The target is a bleomycin resistance protein from Bacteroidota: MKCNKTIPILRIFDYDKAIEFYVNWLGFKIDWEYPLEKNSPVYIQVSLNGLELHLSEHHGDSAPGAHVYVDCVGLKEFHKEITAKNYKYNSPGLEETFHGTWAVTINDPFFNRITFNEERN

The starting antibody Fv, with VH and VL each numbered sequentially: VH: QVQLVQSGAEVKKPGASVKVSCKASGYTFTKYFINWVRQATGQGLEWMGWMYSENGYTGYAQKFQGRVTMTRNTSISTAYMELSSLRSEDTAVYYCARMPLIAKPGIEDLDDVWGQGTTVTVSS VL: QSVLTQPPSVSAAPGQKVTISCSGSSSLLGRNYVYWYQQLPGTAPKLLIYSDSIRASGIPDRFSGSKSGTSATLGITGLQTGDEADYYCGTVEDGPTPTFVFGGGTKLTVL

Here is the predicted structure of the unmutated complex.
Amino acid sequence: MKCNKTIPILRIFDYDKAIEFYVNWLGFKIDWEYPLEKNSPVYIQVSLNGLELHLSEHHGDSAPGAHVYVDCVGLKEFHKEITAKNYKYNSPGLEETFHGTWAVTINDPFFNRITFNEERN
Amino acid sequence: QVQLVQSGAEVKKPGASVKVSCKASGYTFTKYFINWVRQATGQGLEWMGWMYSENGYTGYAQKFQGRVTMTRNTSISTAYMELSSLRSEDTAVYYCARMPLIAKPGIEDLDDVWGQGTTVTVSS
Amino acid sequence: QSVLTQPPSVSAAPGQKVTISCSGSSSLLGRNYVYWYQQLPGTAPKLLIYSDSIRASGIPDRFSGSKSGTSATLGITGLQTGDEADYYCGTVEDGPTPTFVFGGGTKLTVL
């Protein structure tokens, strides 16, 4: 068996709030979504610099309150970019972890968390 | 006004490859997905895959995974489908289509648009 | 591989009503919307119905769609000789990258 990538599926409850958080603030791009009707549960792929997530309004696809840990580089620059947008619902800090890394933890409107982590030099 | 025009008929030998083109006009090519569908004579429709015109991202039917490549050239609003390792079973009409199955947000035109079809014949 | 099953053929006289069925698994039709396509002889397919029951632009109201559980139905009333065609259901199949599946098709003959 050869694994190529991991794509977390996160539970969402509101399409517009998900777009506000992931796309408009954090800078994810929407790769695709279906169905096109707004009255159905929507399933979405979003991506940011090699990170791919599925966001699902379908109950049963995932539980709310998931935590995704993402190893990355360039975290200080990313933190500066999202901080400069002055998002009124979230202002995460750039923190040094007990492992000696830099981390930014961001809570979405659905109790999911994304921790971006970068090794210190 | 919205139109997809495909390249002409192809005759190929088993083991060869074929590349079919699909030129779009009358709409913003980079805002939409292009689907490819084939149909052998007297047979049903077979969906092959989609490609997002802006960035070239693709999704392929399992049956064609590893043999099909869908691409585009955005400067000439043209999509391409290449099928390799051809066999006689690949003899079919190949359609490109703008189908309202998946999309990016903000797409307002949900009408389907189909090319005229391209006949590919694979014979020994 | 997931399958949508349609009868191979149906027939009815002009002016009558016909229905064409499409069945699939709960992971297909129980989850995702059905689409219906018409293919007139020698032509490319054309979308008739999307989102289970919504007619595409320009489709007359004698074409209708419905879905219950894992079974979908295309209805055609006031049948005309010009309705003689192949009819396909289809739906999105979920996955890491979504795909689409057509049913096997139903040939409608107007006698």

Every structure, gain, loss and tie described here is computed rather than measured.

Where does the VH Ile102Met candidate land relative to the starting design?

Below it, by prediction. In CDR-H3, Ile102 rests against target Tyr34. The methionine candidate has no reliably modelled pose, so its contacts cannot explain the loss. Isoleucine stays.

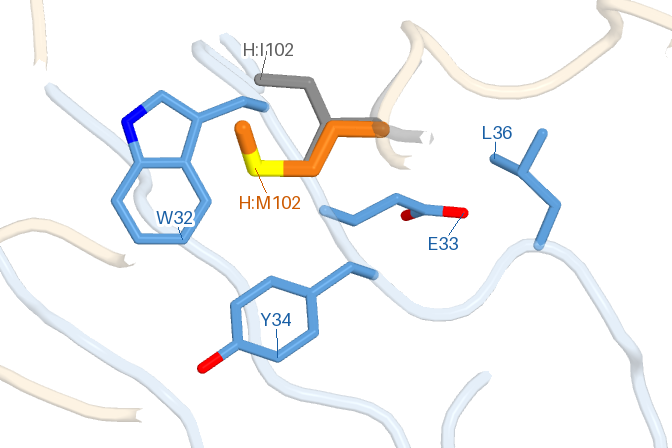
VH Ile102Met, with the old side chain gray, the new one orange, and target Trp32, Glu33, Tyr34 and Leu36 blue. In every panel, a dashed line is a polar contact in that particular model; the description keeps to bonds found in a majority of the models.

Is VH Tyr57Lys + VL Ile54Lys + VL Pro96Val predicted to bind more tightly or more loosely than the starting design?

More tightly. VL Lys54 in CDR-L2 forms a salt bridge with target Glu37, which isoleucine only grazes. VH residue 57 gives up packing on target Trp32, VL residue 96 loses a backbone hydrogen bond to target His54, and VL Tyr33 loses its hydrogen bond to target Ser40. No single mutation can be credited, and all three carry forward.

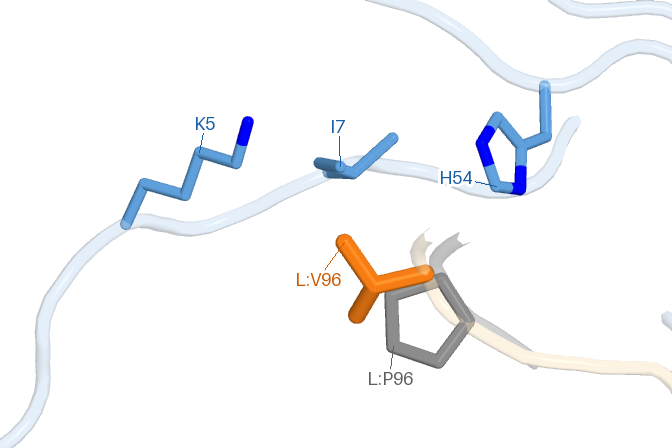
VL Pro96Val with target Lys5, Ile7 and His54.

Is VL Tyr33Val an improvement over the best design so far?

Yes, a large predicted improvement, and it is kept. In CDR-L1, tyrosine contacts target Pro35 and Ser40, while valine retains only Pro35. VH Phe33 and Trp50 now pack against target Trp32, and VL Ser51 trades its hydrogen bond with target Glu37 for packing. The smaller side chain may let the Fv settle closer to Trp32.

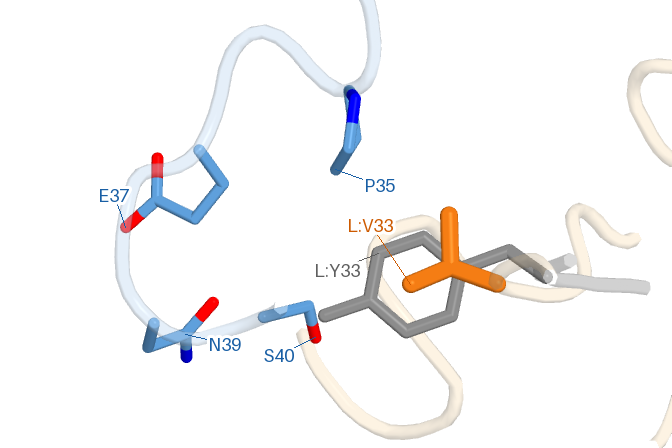
VL Tyr33Val with target Pro35, Glu37, Asn39 and Ser40.

If VH Tyr52Asp were adopted, would it be worth keeping?

Yes, predicted binding improves, and it carries forward. This CDR-H2 tyrosine has no consistent target contact, and aspartate only brushes target Asp31. VH Lys104 also loses its hydrogen bond to the backbone of target Ile30. These contacts do not explain the gain.

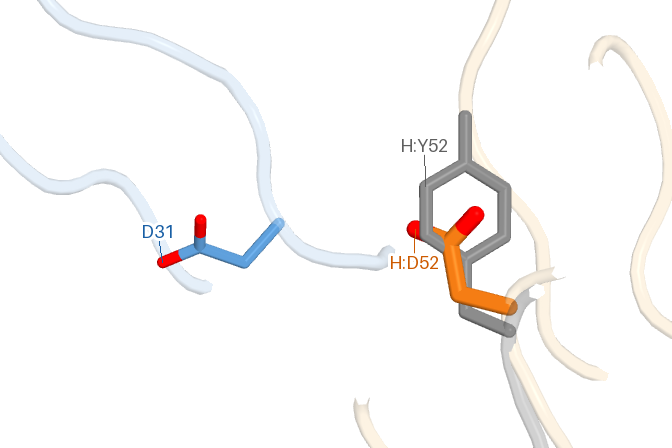
VH Tyr52Asp with target Asp31.

Up, down or flat: how does VH Leu110Phe affect predicted binding?

Flat, so leucine stays. Both CDR-H3 side chains lie against target Leu36, suggesting that leucine already supplies enough nonpolar surface.

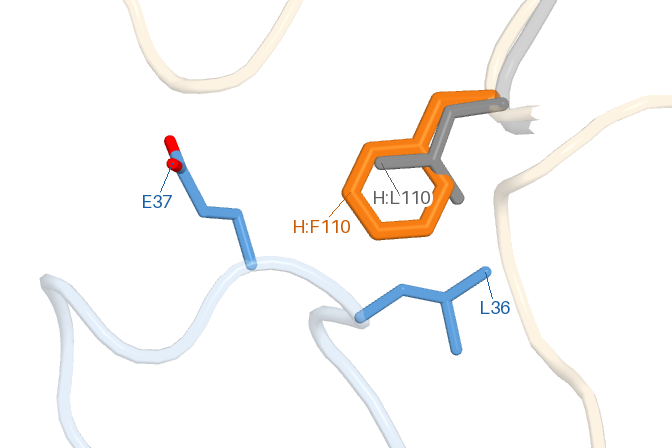
VH Leu110Phe with target Leu36 and Glu37.

Where does VH Pro100Ile + VH Leu110Lys + VL Asp94Leu land relative to the best design so far?

Far below it, by prediction. VH Ile100 adds packing on target Leu36, and VH Lys110 adds a salt bridge to target Glu37. In CDR-L3, however, Leu94 replaces the hydrogen bond to target Tyr34 with packing on Tyr34 and Tyr43, and VH contacts with target Asp31, Trp32 and Leu36 drop away. The lost bond may matter, but this candidate cannot isolate it.

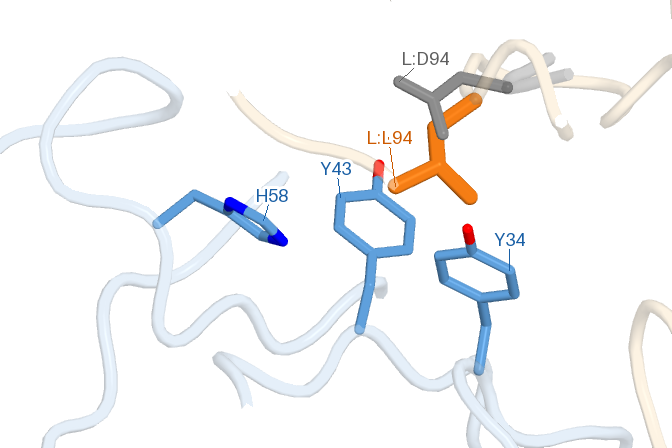
VL Asp94Leu with target Tyr34, Tyr43 and His58.

Is VH Ile102Lys + VH Ala103His + VH Leu110Thr a tighter or looser binder than the best design so far?

Looser, as modelled. All three CDR-H3 positions keep their partners, and His103 adds hydrogen bonds to the backbone of target Glu33 and Leu36. Meanwhile VH Trp50, Lys104 and Pro105 lose packing on target Trp32, Asp31 and Glu33, respectively, which may outweigh the new bonds.

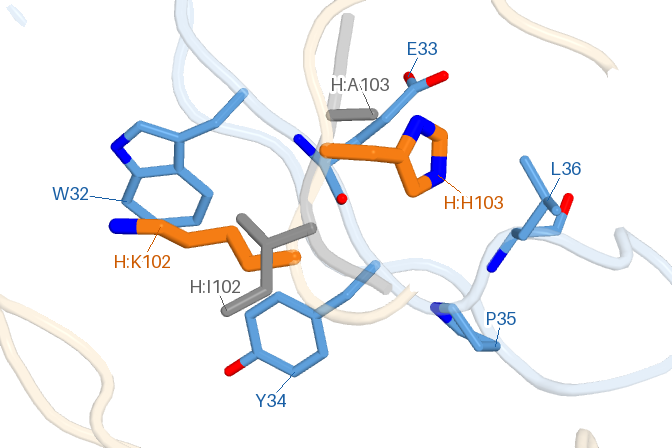
VH Ala103His + VH Ile102Lys with target Trp32, Glu33, Tyr34, Pro35 and Leu36.

Is VH Pro100Val an improvement over the best design so far?

No, it is predicted to be on par, and proline stays. Valine packs against target Leu36, which this CDR-H3 proline only skims, but VH Leu110 loses its own contact there. One contact seems to replace another.

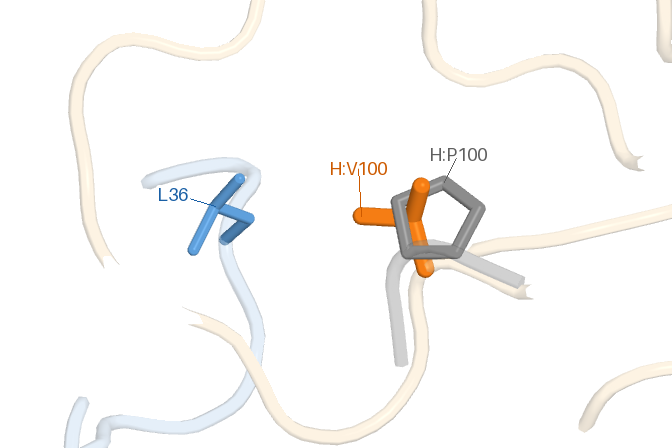
VH Pro100Val with target Leu36.

Would VH Leu101Asp be worth keeping?

No, predicted binding declines. Neither residue makes much target contact, yet with aspartate, neighboring VH Ile102 comes off target Trp32 and Tyr34, and VH Lys104 off target Asp31. Leucine may support the shape of CDR-H3 in a way a short, charged side chain cannot.

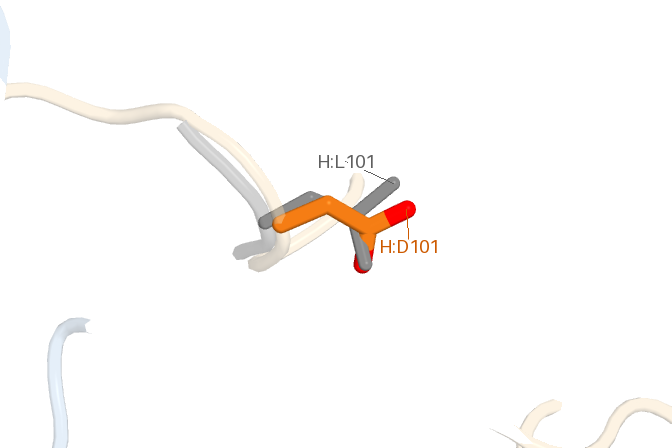
VH Leu101Asp, with no target residue near enough to draw.

Does VH Pro100Arg send predicted binding up or down, or leave it flat?

It stays flat, and the mutation is not kept. Arginine forms a salt bridge with target Glu37, but VH Ile107 and Leu110 lose packing on target Leu36, as does VL Lys54 on Glu37. The effects plausibly cancel.

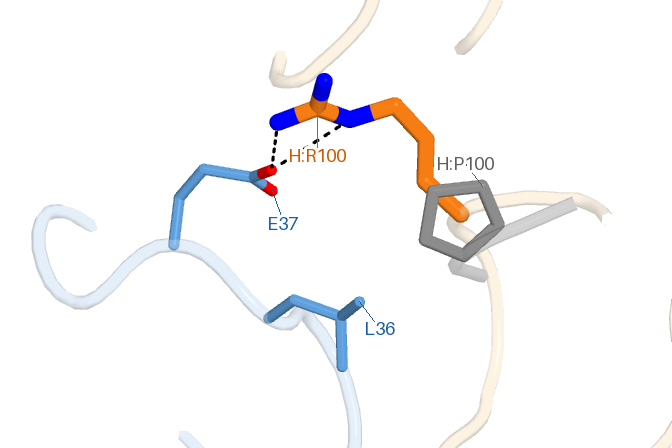
VH Pro100Arg with target Leu36 and Glu37.

Where does VL Asn32Gln + VL Tyr35Leu + VL Pro98Asn land against the best design so far?

Far below it in the predictions. VL Asn32 and Tyr35 make only glancing contacts, whereas VL Pro98 sits against target Trp32 and Tyr34. Proline rings suit aromatic partners, so losing this one may hurt, but with three mutations and no dependable pose, the cause remains uncertain.

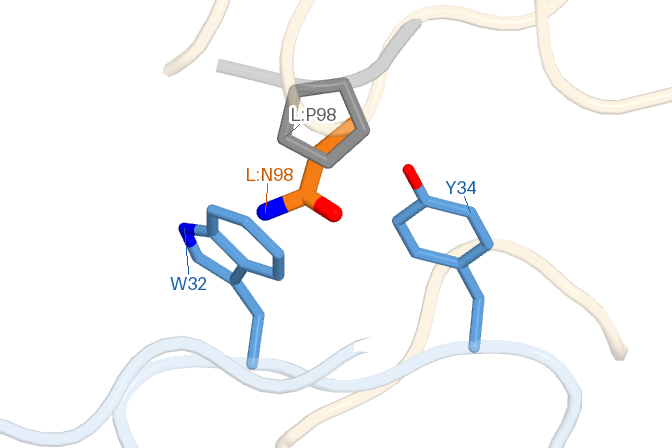
VL Pro98Asn, laid onto the earlier design's pose, with target Trp32 and Tyr34.

Does VL Lys54Ile make a tighter or looser binder than the best design so far?

Neither; predicted affinity is about the same, and lysine stays. Restoring isoleucine removes the salt bridge to target Glu37 but preserves packing there. The charge pair therefore appears to add little in this design.

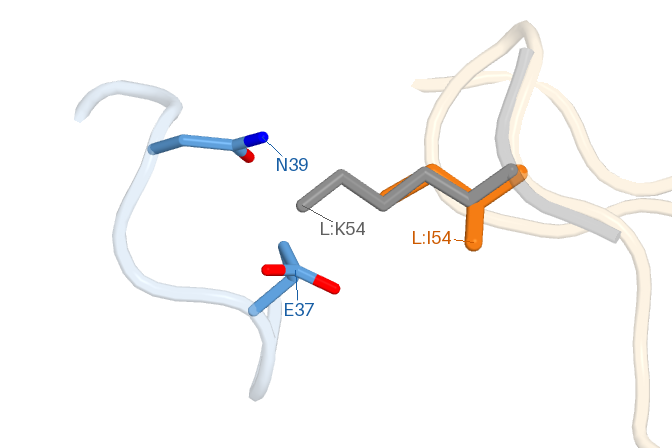
VL Lys54Ile with target Glu37 and Asn39.

Is VH Ala103Tyr + VH Ile107Val + VL Asp94Leu an improvement over the best design so far?

No, it is a large predicted step backward. VH Tyr103 keeps the backbone hydrogen bond to target Glu33 and adds contact with Pro35, but the shorter VH Val107 no longer reaches target Leu36. VL Leu94 again forfeits the hydrogen bond to target Tyr34. That mutation now appears in two large losses, though never alone.

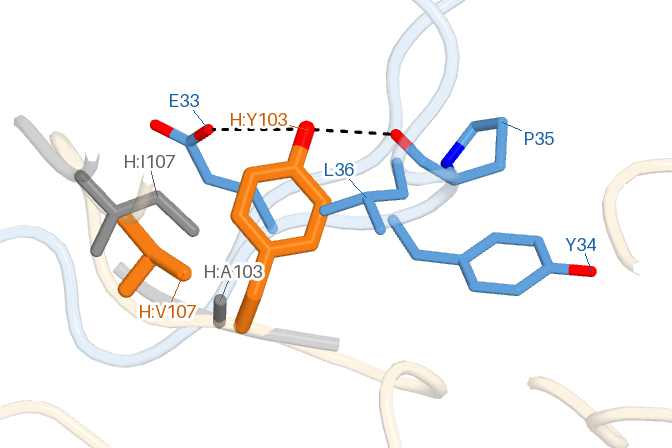
VH Ala103Tyr + VH Ile107Val with target Glu33, Tyr34, Pro35 and Leu36.

If VL Asp94Trp were adopted, would it be worth keeping?

No, predicted binding declines sharply. Tryptophan leans on target Tyr43 instead of hydrogen bonding to Tyr34, while VH Lys104 and Pro105 lose packing on target Asp31 and Glu33. This single mutation shows that the position matters, whether through the lost bond, the added bulk or both.

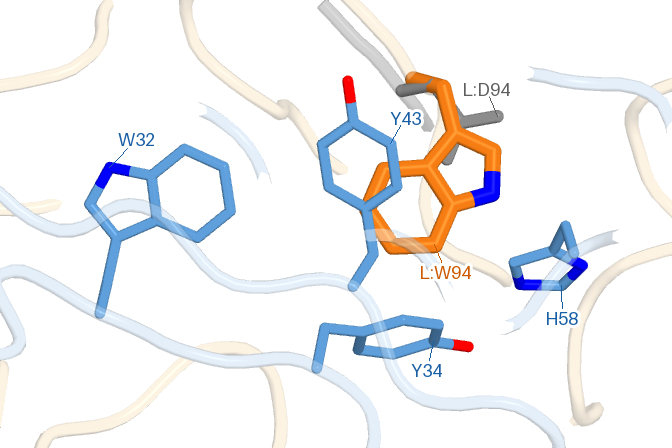
VL Asp94Trp with target Trp32, Tyr34, Tyr43 and His58.

Up, down or flat: what does VH Pro100Ala do to predicted binding?

Flat, and proline stays. Alanine, like proline, only grazes target Leu36. With valine and arginine also neutral, this position appears tolerant.

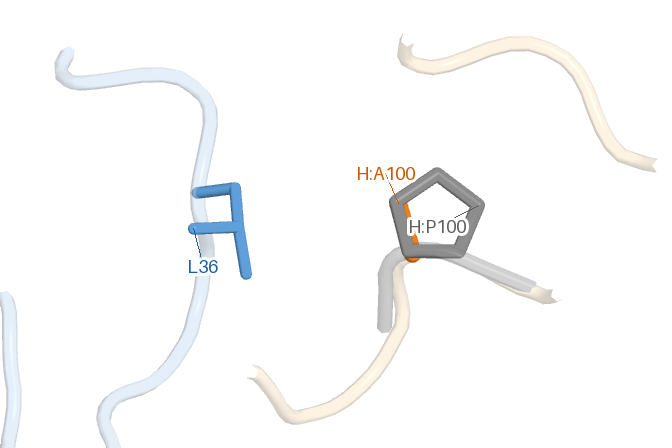
VH Pro100Ala with target Leu36.

Where does VL Gly95Leu land relative to the best design so far?

Far below it, as computed. This CDR-L3 glycine just brushes target His54, whereas leucine presses on target Tyr34, Tyr43 and His58. VH Trp50, Ala103 and Lys104 lose packing, and VH Lys57 gains a salt bridge to target Glu52 but nears the like charge of target Lys5. The added bulk may shift the whole Fv, or the loop may need glycine's flexibility.

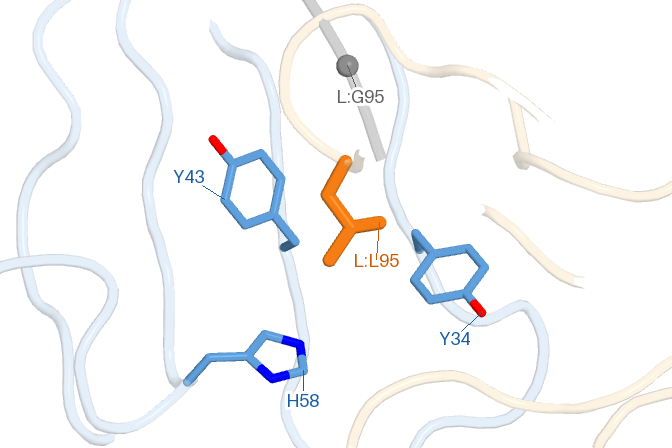
VL Gly95Leu with target Tyr34, Tyr43 and His58.

Is VL Tyr35Leu + VL Ser51Arg + VL Asp94Tyr a tighter or looser binder than the best design so far?

Much looser, by prediction. The original residues respectively skim target Pro35, pack against Glu37 and hydrogen bond to Tyr34. No trustworthy pose shows what replaces these contacts, though the loss agrees with the other VL Asp94 candidates.

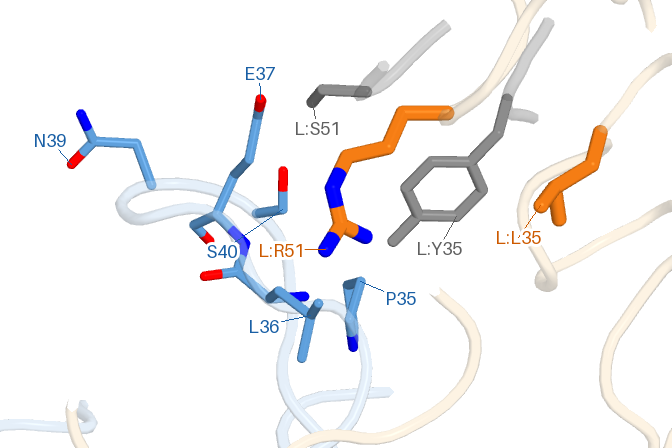
VL Ser51Arg + VL Tyr35Leu with target Pro35, Leu36, Glu37, Asn39 and Ser40.

The best design overall, predicted to bind far better than the start, carries VH Tyr52Asp + VH Tyr57Lys + VL Tyr33Val + VL Ile54Lys + VL Pro96Val: VH: QVQLVQSGAEVKKPGASVKVSCKASGYTFTKYFINWVRQATGQGLEWMGWMDSENGKTGYAQKFQGRVTMTRNTSISTAYMELSSLRSEDTAVYYCARMPLIAKPGIEDLDDVWGQGTTVTVSS VL: QSVLTQPPSVSAAPGQKVTISCSGSSSLLGRNVVYWYQQLPGTAPKLLIYSDSKRASGIPDRFSGSKSGTSATLGITGLQTGDEADYYCGTVEDGVTPTFVFGGGTKLTVL

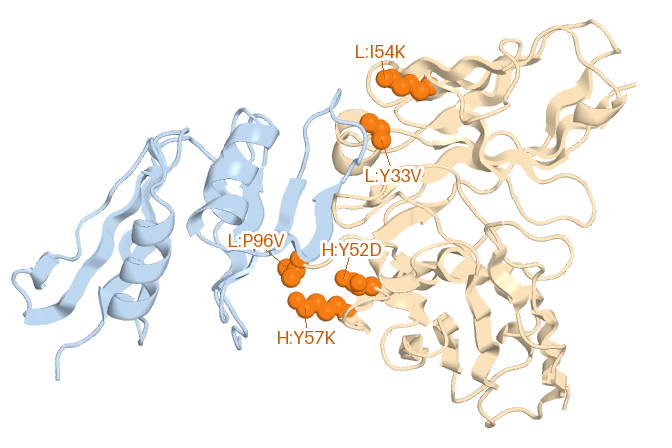
The final complex, with the target pale blue, the binder pale orange, and side chains that differ from the start as orange spheres.

The predictions favor a binder that covers the target from Ile30 to Glu37 with mostly nonpolar packing. Aromatic VH Phe33 and Trp50 meet target Trp32, VH Ile102 and VL Pro98 span target Trp32 and Tyr34, and aliphatic VH Ala103, Ile107 and Leu110 surround target Leu36. Hydrogen bonds join the VH Ala103 backbone to target Glu33 and VL Asp94 to target Tyr34, while VL Arg31 pairs with target Asp61.

They also favor valine over tyrosine at VL 33, aspartate over tyrosine at VH 52, and keeping VL Asp94, VL Gly95, VH Leu101 and VH Ile102. VH 100 tolerates varied side chains, and salt bridges to target Glu37 bring no clear benefit. They argue against bulk at VL 94 and 95, aspartate at VH 101, and new contacts that come at the expense of the existing VH packing.